# Substitutions in a minibinder against a putative universal stress protein

The target is a putative universal stress protein from Bacillales, possibly a single domain of it.

Target sequence: MKLAQINRILVGVEALEGSSHDAFDKAKELAKENNATLIIAFVMDKNGYASLERMDPHGFRRLKKQAETRLKGYKEMAEESGLKDVETVLEVGIPKKEMENLCEKYNVDMIVVGETGTSKVDRIFLGNTAKAIQKKAKCDVKVISTKEAVRE

The site centers on the target's helical stretch around Ser51, Leu52, Arg54 and Met55, flanked by the loop residues Asn47 and Asp56. Leu63, Arg62, Ile94 and Lys97 of the target lie toward its margins. The 79-residue minibinder approaches with a four-stranded sheet and its loops.

Starting sequence: GEEARERLIESIVEAAKKSLKKAPEGFVLVFRVIVYENNIFLNAFLKDADDDDDDDDENLRLIAAGLYDENGELIASEQ

In silico complex, binder last:
């Protein structure tokens, strides 16, 4: 039995500290297998960054530029693996909502995300369900300092 | 290390809970913290107490923000 045609894949990645590449690697494999367009998105959770934006707006701008640079790196890696149609998107908002909006905007056939939307691939959705993000576990607010914010 | 920073963040949140007015009836306080360039940024929100949507909390309203140095000393705050 052949599955539905997969032409556009949206992957949610972490473009800042402490990121795992599992979701990206899986999306890359699926895009190659299906000759699909890969849309690589990072959504900066507006509720996590609200105080930074208000109290250090220049620092917030630098962080956004860092995220854009990391997205360009993801794009380059995907292109080096042989993918022809790769796009990147940076959004600030509610991650689940922004991913759903991007799914509709880009007419996405499949969404790949990690366990909390950023760290682990555990669900792949096709067709009409691709417009809904469904996380395997409750979305946790990650305290960035507990893992990868510590400099060596 | 990282454990020391986690304890510091917990103490910052507890101090902020004590310094803020109690949430209005029907609401709870929610705190979220990030570390950026060795500073600690605290967000305090009001959330509707009966809101079941834990994953994408559009209902969070920022009511206070705090900036602390790496030693936990308050540098600035806003409401």
């Amino acid at each position: 039995m052949k599955l539905a045609q997969i032409n556009r894949i949206l992957v949610g990645v972490e473009a800042l500290e402490g990121s795992s590449h599992d979701a990206f690697d899986k999306a890359k494999e699926l895009a190659k297998e299906n000759n699909a367009t890969l849309i690589i998105a990072f959504v900066m959770d507006k509720n996590g960054y609200a105080s930074l934006e208000r109290m250090d707006p220049h620092g917030f701008r630098r962080l956004k530029k860092q995220a854009e640079t990391r997205l360009k790196g993801y794009k380059e890696m995907a292109e080096e693996s042989g993918l022809k149609d790769v796009e990147t998107v940076l959004e600030v908002g509610i991650p689940k909502k922004e991913m759903e909006n991007l799914c509709e905007k880009y007419n996405v056939d499949m969404i790949v995300v990690g366990e909390t939307g950023t760290s682990k691939v555990d669900r792949i959705f096709l067709g009409n369900t691709a417009k809904a993000i469904q996380k395997k576990a409750k979305c946790d607010v990650k305290v960035i300092s507990t893992k990868e914010a510590v400099r060596e | 290390g990282e454990e020391a920073r986690e304890r510091l963040i917990e103490s910052i949140v507890e101090a902020a809970k004590k310094s803020l007015k109690k949430a209005p009836e029907g609401f709870v306080l929610v705190f979220r913290v990030i570390v950026y360039e060795n500073n600690i940024f605290l967000n305090a929100f009001l959330k509707d107490a009966d809101d079941d949507d834990d994953d994408d909390d559009e209902n969070l309203r920022l009511i206070a923000a705090g900036l602390y140095d790496e030693n936990g000393e308050l540098i600035a705050s806003e409401q």

All structures and binding outcomes here come from computational prediction, with no experimental measurement. Each variant is made from, and compared with, the working design, meaning the best one so far. Substitutions always refer to the binder.

## The sheet and the target's helical face

Variant 1, with Tyr36Asn, Gly66Asp, Leu67Ser and Ser77Ile, is probably a far worse binder. In the starting design, Tyr36 on the first strand lies against target Leu52, Gly59 and Leu63 and hydrogen-bonds to the Gly59 backbone, while binder Leu67 covers target Met55. Smaller polar side chains plausibly leave these greasy surfaces exposed, but the variant cannot be placed reliably on the target.

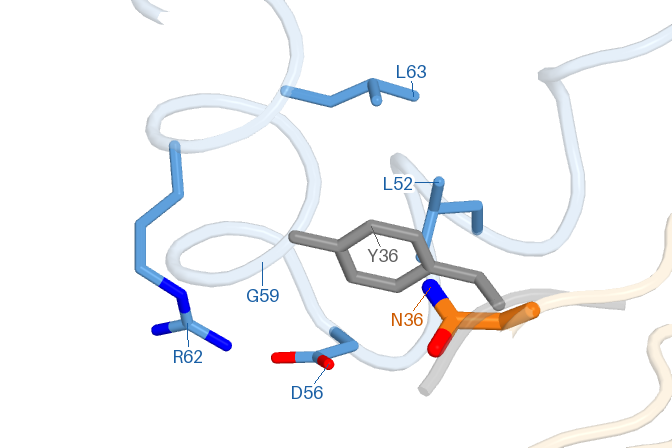
Tyr36Asn laid onto the earlier pose near target Leu52, Gly59 and Leu63, with the old side chain gray, the new one orange and target residues blue. Dashes in these pictures mark polar contacts in a single prediction; some don't hold up in repeat predictions, and the text doesn't count them.

Variant 2 puts Glu2Gln, Arg5Ile, Tyr36Arg and Leu62Val on the binder, and predicted binding falls sharply. Again no dependable pose emerges. The first two positions, in the binder's helix, have no steady target contact to lose, so suspicion falls on exchanging the Tyr36 ring for a charge, or on shortening Leu62, which rests against target Arg54.

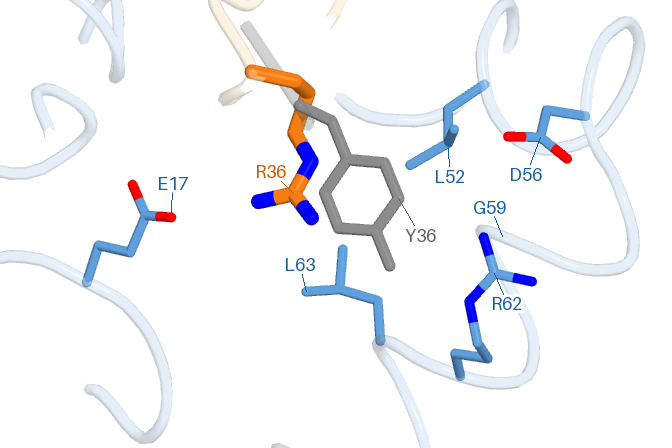
Tyr36Arg laid onto the earlier pose near target Leu52, Arg62 and Leu63.

Variant 3, Leu67Glu, shows essentially unchanged binding in the model. Glutamate on the third strand still leans on target Met55, presumably through its methylene groups. Binder Arg32 loses its salt bridge to target Asp45 without evident cost. The starting design is retained.

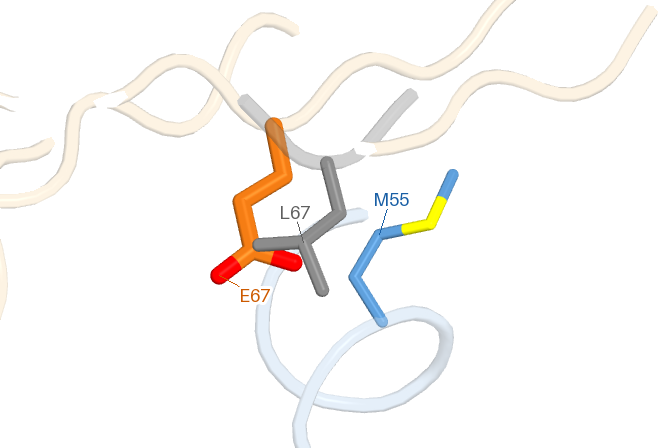
Leu67Glu beside target Met55.

Should Phe41Leu be adopted (variant 4), the target is predicted to be held more tightly. Phenylalanine on the second strand spans target Ser51, Leu52 and Asp56, whereas leucine engages only Leu52. The pose shifts: binder Tyr36 trades its hydrogen bond to target Gly59 for one to Asp56, and binder Ala76 and Glu78 reach target Met55. The smaller side chain may let the sheet settle more favorably. This becomes the working design.

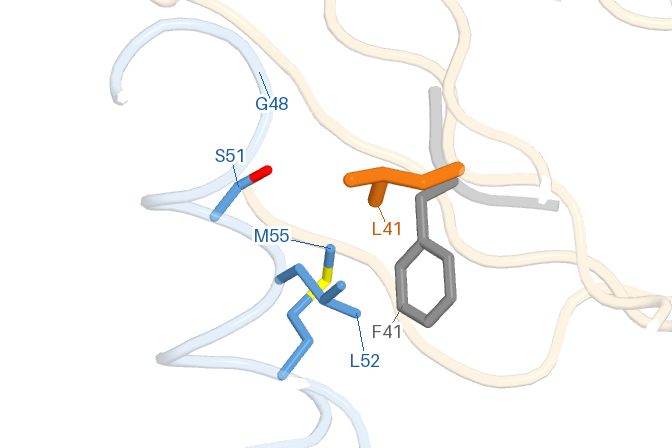
Phe41Leu, with the old binder laid onto the new pose, near target Ser51, Leu52 and Met55.

Once Arg5Pro and Tyr36Met are made (variant 5), the modelled interaction is undermined. Methionine keeps the contacts with target Leu52 and Leu63 but cannot supply the hydrogen bond to Asp56, and binder Glu37 loses its salt bridge to target Arg62. Proline may also strain the binder's helix, so the causes are not separable.

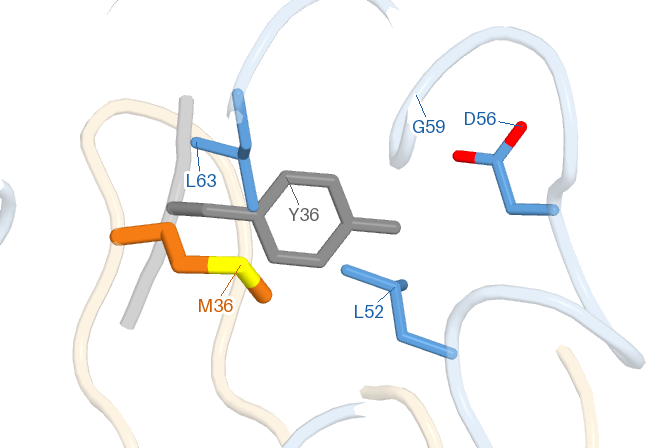
Tyr36Met among target Leu52, Asp56 and Leu63.

With Glu6Arg, Asn43Val, Asp56Asn and Ala65Val (variant 6), the binder is expected to bind more tightly. Val43 replaces hydrogen bonds to target Gly48 and Ser51 with packing against Ser51. Val65 presses on target Ser51 and Met55, which alanine only grazes, and binder Leu41 now reaches both. Arg6 and Asn56 make no steady contact, the latter giving up one with target Lys96. The valines, well suited to strands, probably improve the nonpolar fit, although neither is tested alone. All four substitutions are carried forward.

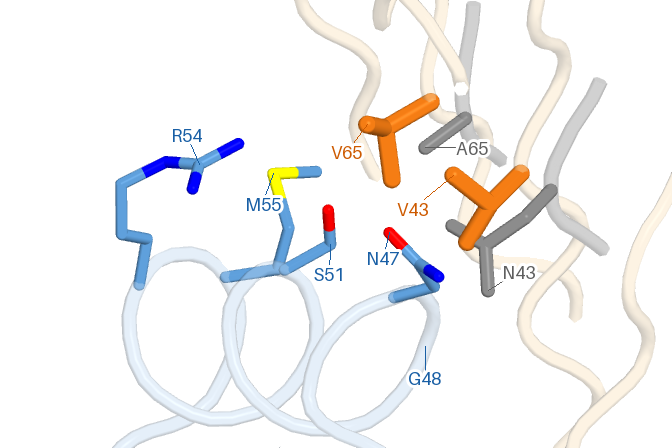
Asn43Val and Ala65Val facing target Gly48, Ser51 and Met55.

Variant 7, with Tyr36His, Val43Pro, Asp53Asn and Leu60Lys, is probably a much weaker binder. Its position on the target is uncertain. The substitutions remove Tyr36, the Val43 contact with target Ser51 and the leucine that lies against target Asn47. Proline also lacks the backbone NH used in strand pairing and could disturb the sheet.

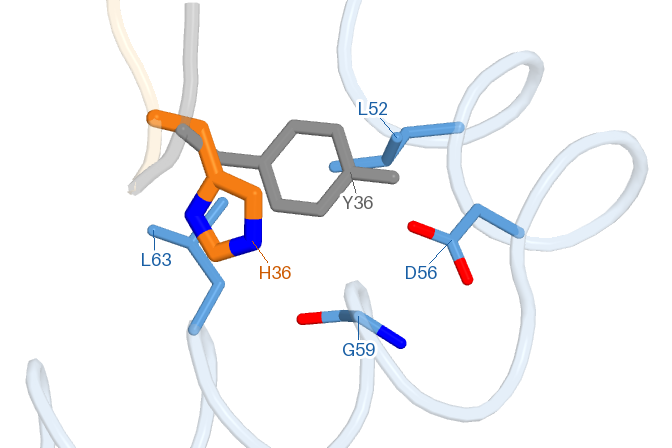
Tyr36His near target Leu52, Asp56 and Leu63.

## The acidic loop and the periphery

Variant 8 introduces Val35Ala, Asp57Glu, Glu58Gly and Leu67Trp, and computed binding goes down. Glu57 preserves the loop's backbone hydrogen bond to target Asn47, but glycine gives up the packing of Glu58 against target Ile94 and Lys97. Trp67 reaches target Met55 and Asp56, while the pose shifts and binder Tyr36 loses its packing against Asp56. A looser loop or a crowded sheet could be responsible.

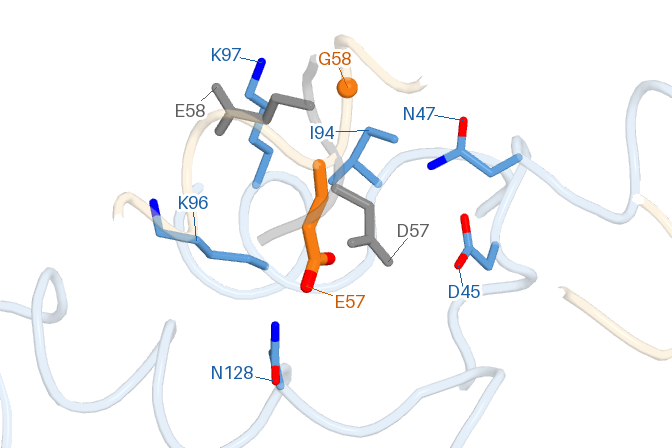
Asp57Glu and Glu58Gly near target Asn47, Ile94 and Lys97.

Variant 9, carrying Val33Met, Asn39Glu, Asp57Tyr and Glu58Asp, shows greatly reduced predicted binding. Tyr57 hydrogen-bonds to target Asp45 and contacts Asn47 and Ile94, but the backbone bond to Asn47 disappears. Glu39 brings negative charge close to target Asp56, and the shorter Asp58 scarcely reaches target Lys97. In the shifted pose, binder Val43 and Leu60 also lose their packing, so the new contacts apparently fail to compensate.

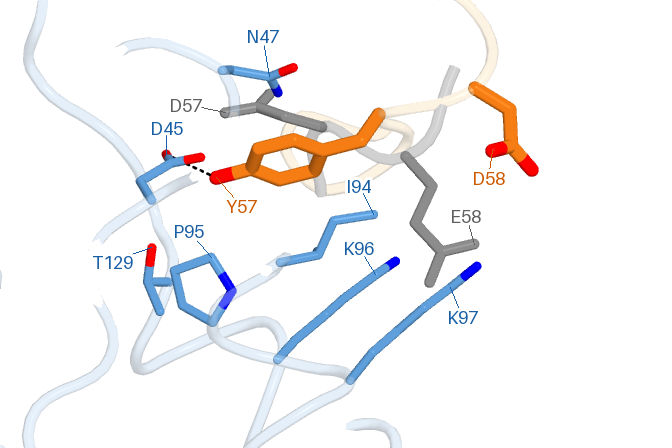
Asp57Tyr and Glu58Asp near target Asp45, Asn47, Ile94 and Lys97.

Should Glu58Tyr be adopted (variant 10), the target is expected to be held about equally tightly. The ring lies against target Ile94 and Lys97 just as glutamate does, suggesting that negative charge is dispensable here. Glu58 stays in the working design.

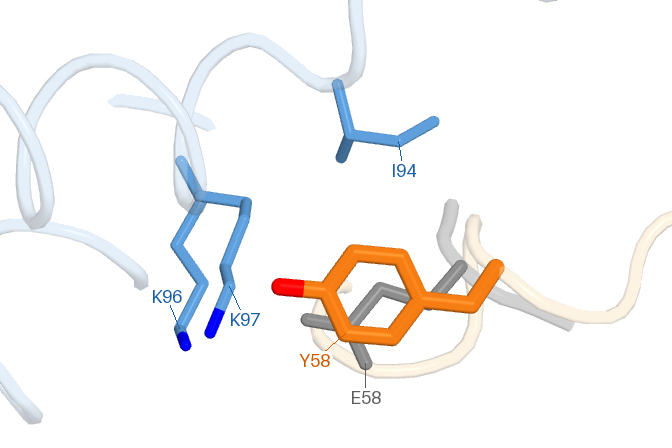
Glu58Tyr beside target Ile94 and Lys97.

Once Ser19Pro is made (variant 11), the predicted interaction is preserved. Neither residue at this helical position touches the target steadily, and the substitution is not kept.

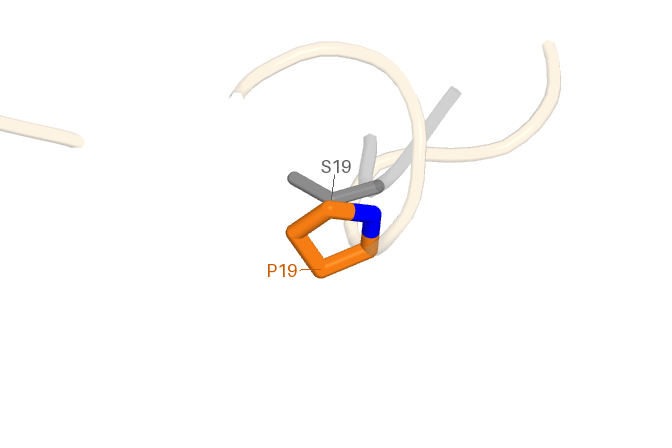
Ser19Pro, with no target residue close enough to be drawn.

## The edges and flanks of the sheet

With Asn39Lys and Leu62Glu (variant 12), the binder is expected to bind more tightly. Both positions previously only brush the target. Lys39 forms a salt bridge with target Asp56, despite lying near target Arg62, and Glu62 pairs with target Arg54 and hydrogen-bonds to Ser51. Binder Val65 loses its contact with that serine. Charge complementarity is the likely explanation, consistent with the poor showing of the Glu39 variant, though the credit cannot be divided. Both substitutions enter the working design.

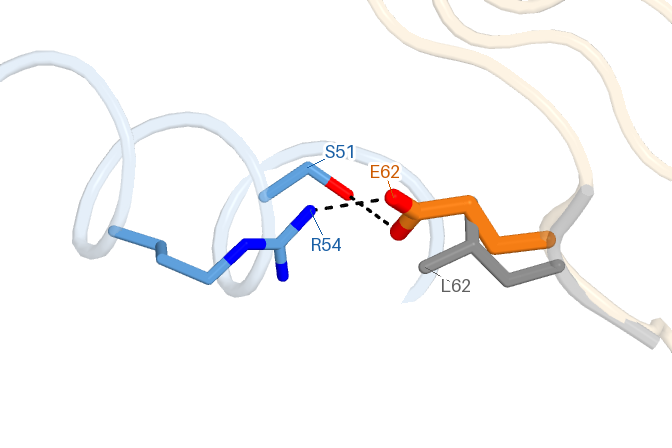
Leu62Glu beside target Ser51 and Arg54.

Variant 13, with Asp53Glu and Ala76Leu, is probably a neutral change. Position 53 stays free of steady contact. Leu76 on the fourth strand adds packing against target Met55, perhaps redundantly, since binder Leu41 and Val65 already cover it. Neither substitution is kept.

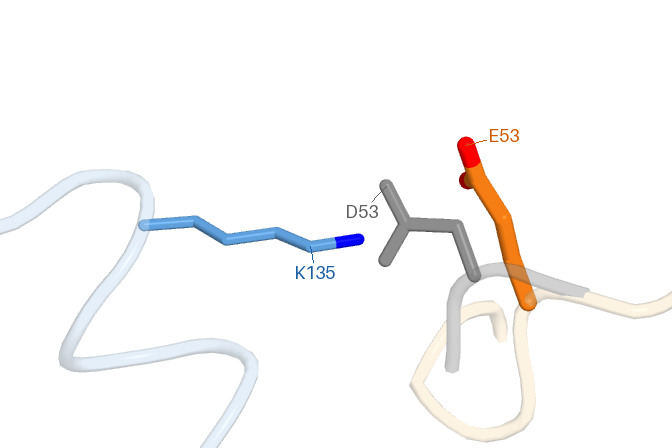
Asp53Glu near target Lys135.

Variant 14 places Tyr36Phe and Leu67Trp on the binder, and modelled binding drops steeply. Without the hydroxyl, the hydrogen bond to target Asp56 is gone, and the ring moves from Leu52 toward Gly59 while keeping Leu63. Trp67 takes over target Leu52, the pose shifts, and binder Leu41 leaves target Met55. Both the missing bond and the added bulk may contribute.

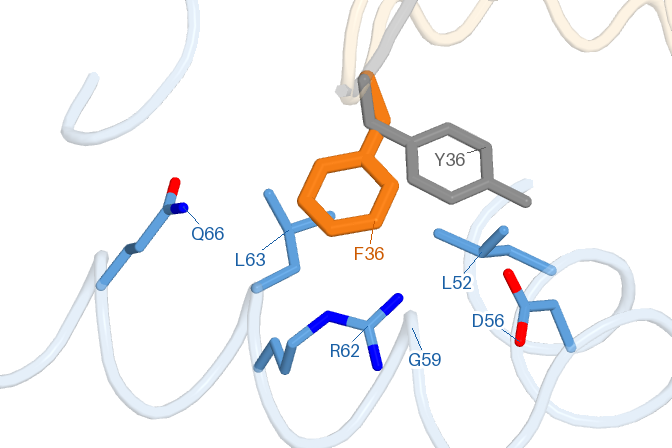
Tyr36Phe among target Leu52, Asp56, Gly59 and Leu63.

Variant 15, combining Arg32Tyr, Tyr36Phe, Leu60Phe and Ala76Glu, shows much lower predicted binding. Here Phe36 keeps the tyrosine's packing and lacks only its hydrogen bond. Phe60 abandons target Asn47 for Phe125, while Tyr32 gains contacts, including target Asp45 and Phe125, and Glu76 meets target Met55. A second large loss with Phe36 points toward the hydroxyl, without isolating it.

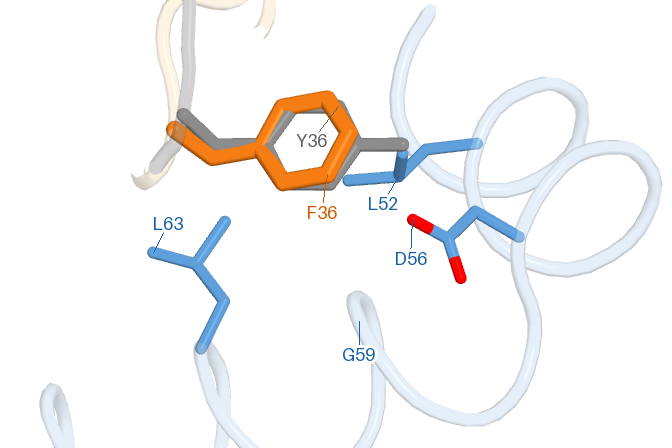
Tyr36Phe with target Leu52, Asp56 and Leu63.

## The loops and their target partners

Should Glu10Lys, Val13Phe, Glu37Pro and Glu58Asp be adopted (variant 16), the target is predicted to be held more weakly. Pro37 forfeits the salt bridge to target Arg62, and Asp58 keeps a salt bridge to target Lys97 but no longer packs against it. These losses seem to outweigh a new contact between Phe13 and target Phe125. Lys10 makes no steady contact.

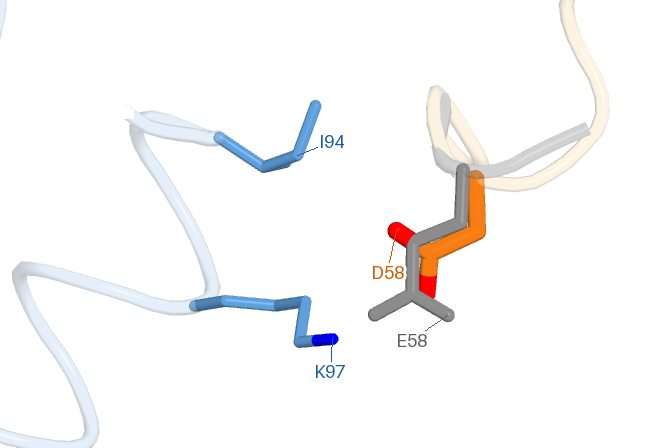
Glu58Asp near target Ile94 and Lys97.

Once Glu58Arg is made (variant 17), the computed interaction remains much the same. Arginine exchanges the salt bridge to target Lys97 for packing against Ile94 and approaches the like charges of target Lys96 and Lys136. New bonds from binder Arg32 to target Asp45 and Asn47 may offset this. The working design is unchanged.

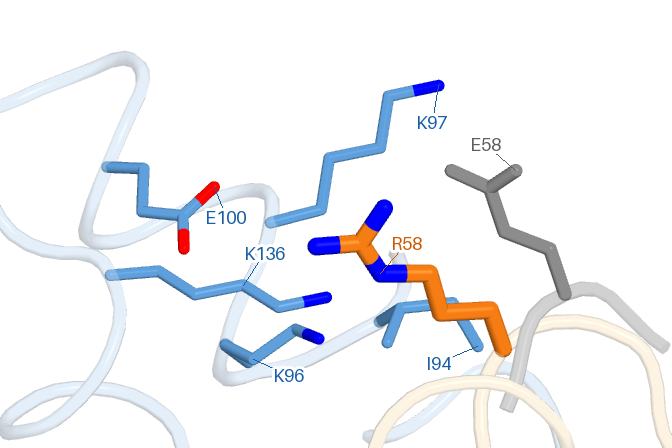
Glu58Arg near target Ile94, Lys96, Lys97 and Lys136.

With Phe45Asp, Asp55Ser, Asp57Leu and Val65Ile (variant 18), the binder is expected to bind far less tightly. Asp45 loses the phenylalanine's contact with target Asn47. Ser55 and Leu57 find other packing but lose backbone hydrogen bonds to target Lys96 and Asn47, respectively. Ile65 still meets target Met55, yet the pose shifts and binder Val43 and Leu60 disengage. Dismantling the contacts around Asn47 is a plausible cause.

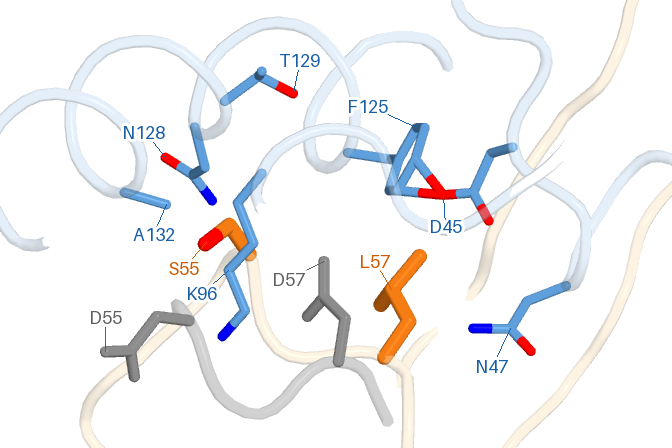
Asp57Leu and Asp55Ser near target Asn47, Lys96, Phe125 and Asn128.

## The complete interface

The best design overall is variant 12, which carries Glu6Arg, Asn39Lys, Phe41Leu, Asn43Val, Asp56Asn, Leu62Glu and Ala65Val. It is predicted to bind far better than the starting design, with a confidently modelled interface.

Final sequence: GEEARRRLIESIVEAAKKSLKKAPEGFVLVFRVIVYENKILLVAFLKDADDDDDDNDENLREIAVGLYDENGELIASEQ

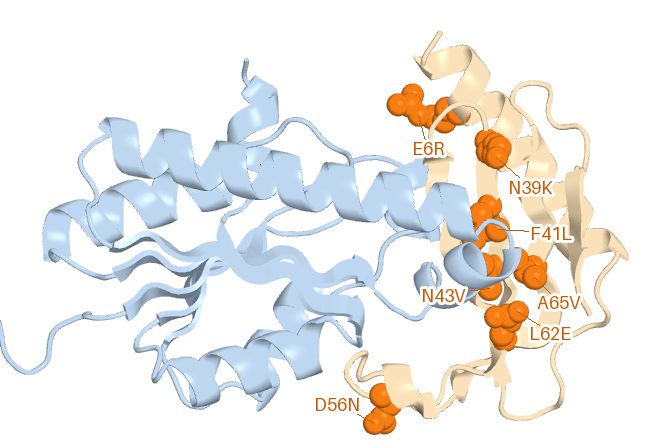
The final complex, with the target pale blue, the binder pale orange and side chains that differ from the start as orange spheres.

The predictions favor a sheet with modest aliphatic side chains at its center: binder Ile34, Leu41, Val43 and Val65, covering the target's surface from Gly48 to Met55. Binder position 36 appears to need tyrosine, whose ring meets target Leu52 and Leu63 while its hydroxyl bonds to Asp56. Every variant replacing it fares worse, although each carries other substitutions.

Around this center, the models favor complementary charges: binder Lys39 opposite target Asp56, binder Glu62 and Glu78 opposite target Arg54, and binder Glu37 opposite target Arg62. They also favor keeping binder Phe45, Leu60 and the backbone of Asp57 against target Asn47. Binder position 58 accepts long side chains of varied charge, whereas glycine and aspartate appear only in variants predicted to be weaker.

On the same evidence, always from combined substitutions, it seems best to avoid tryptophan at binder position 67, an acid at 39, proline at 37 or 43, and new peripheral contacts made at the expense of those around target Ser51 and Asn47.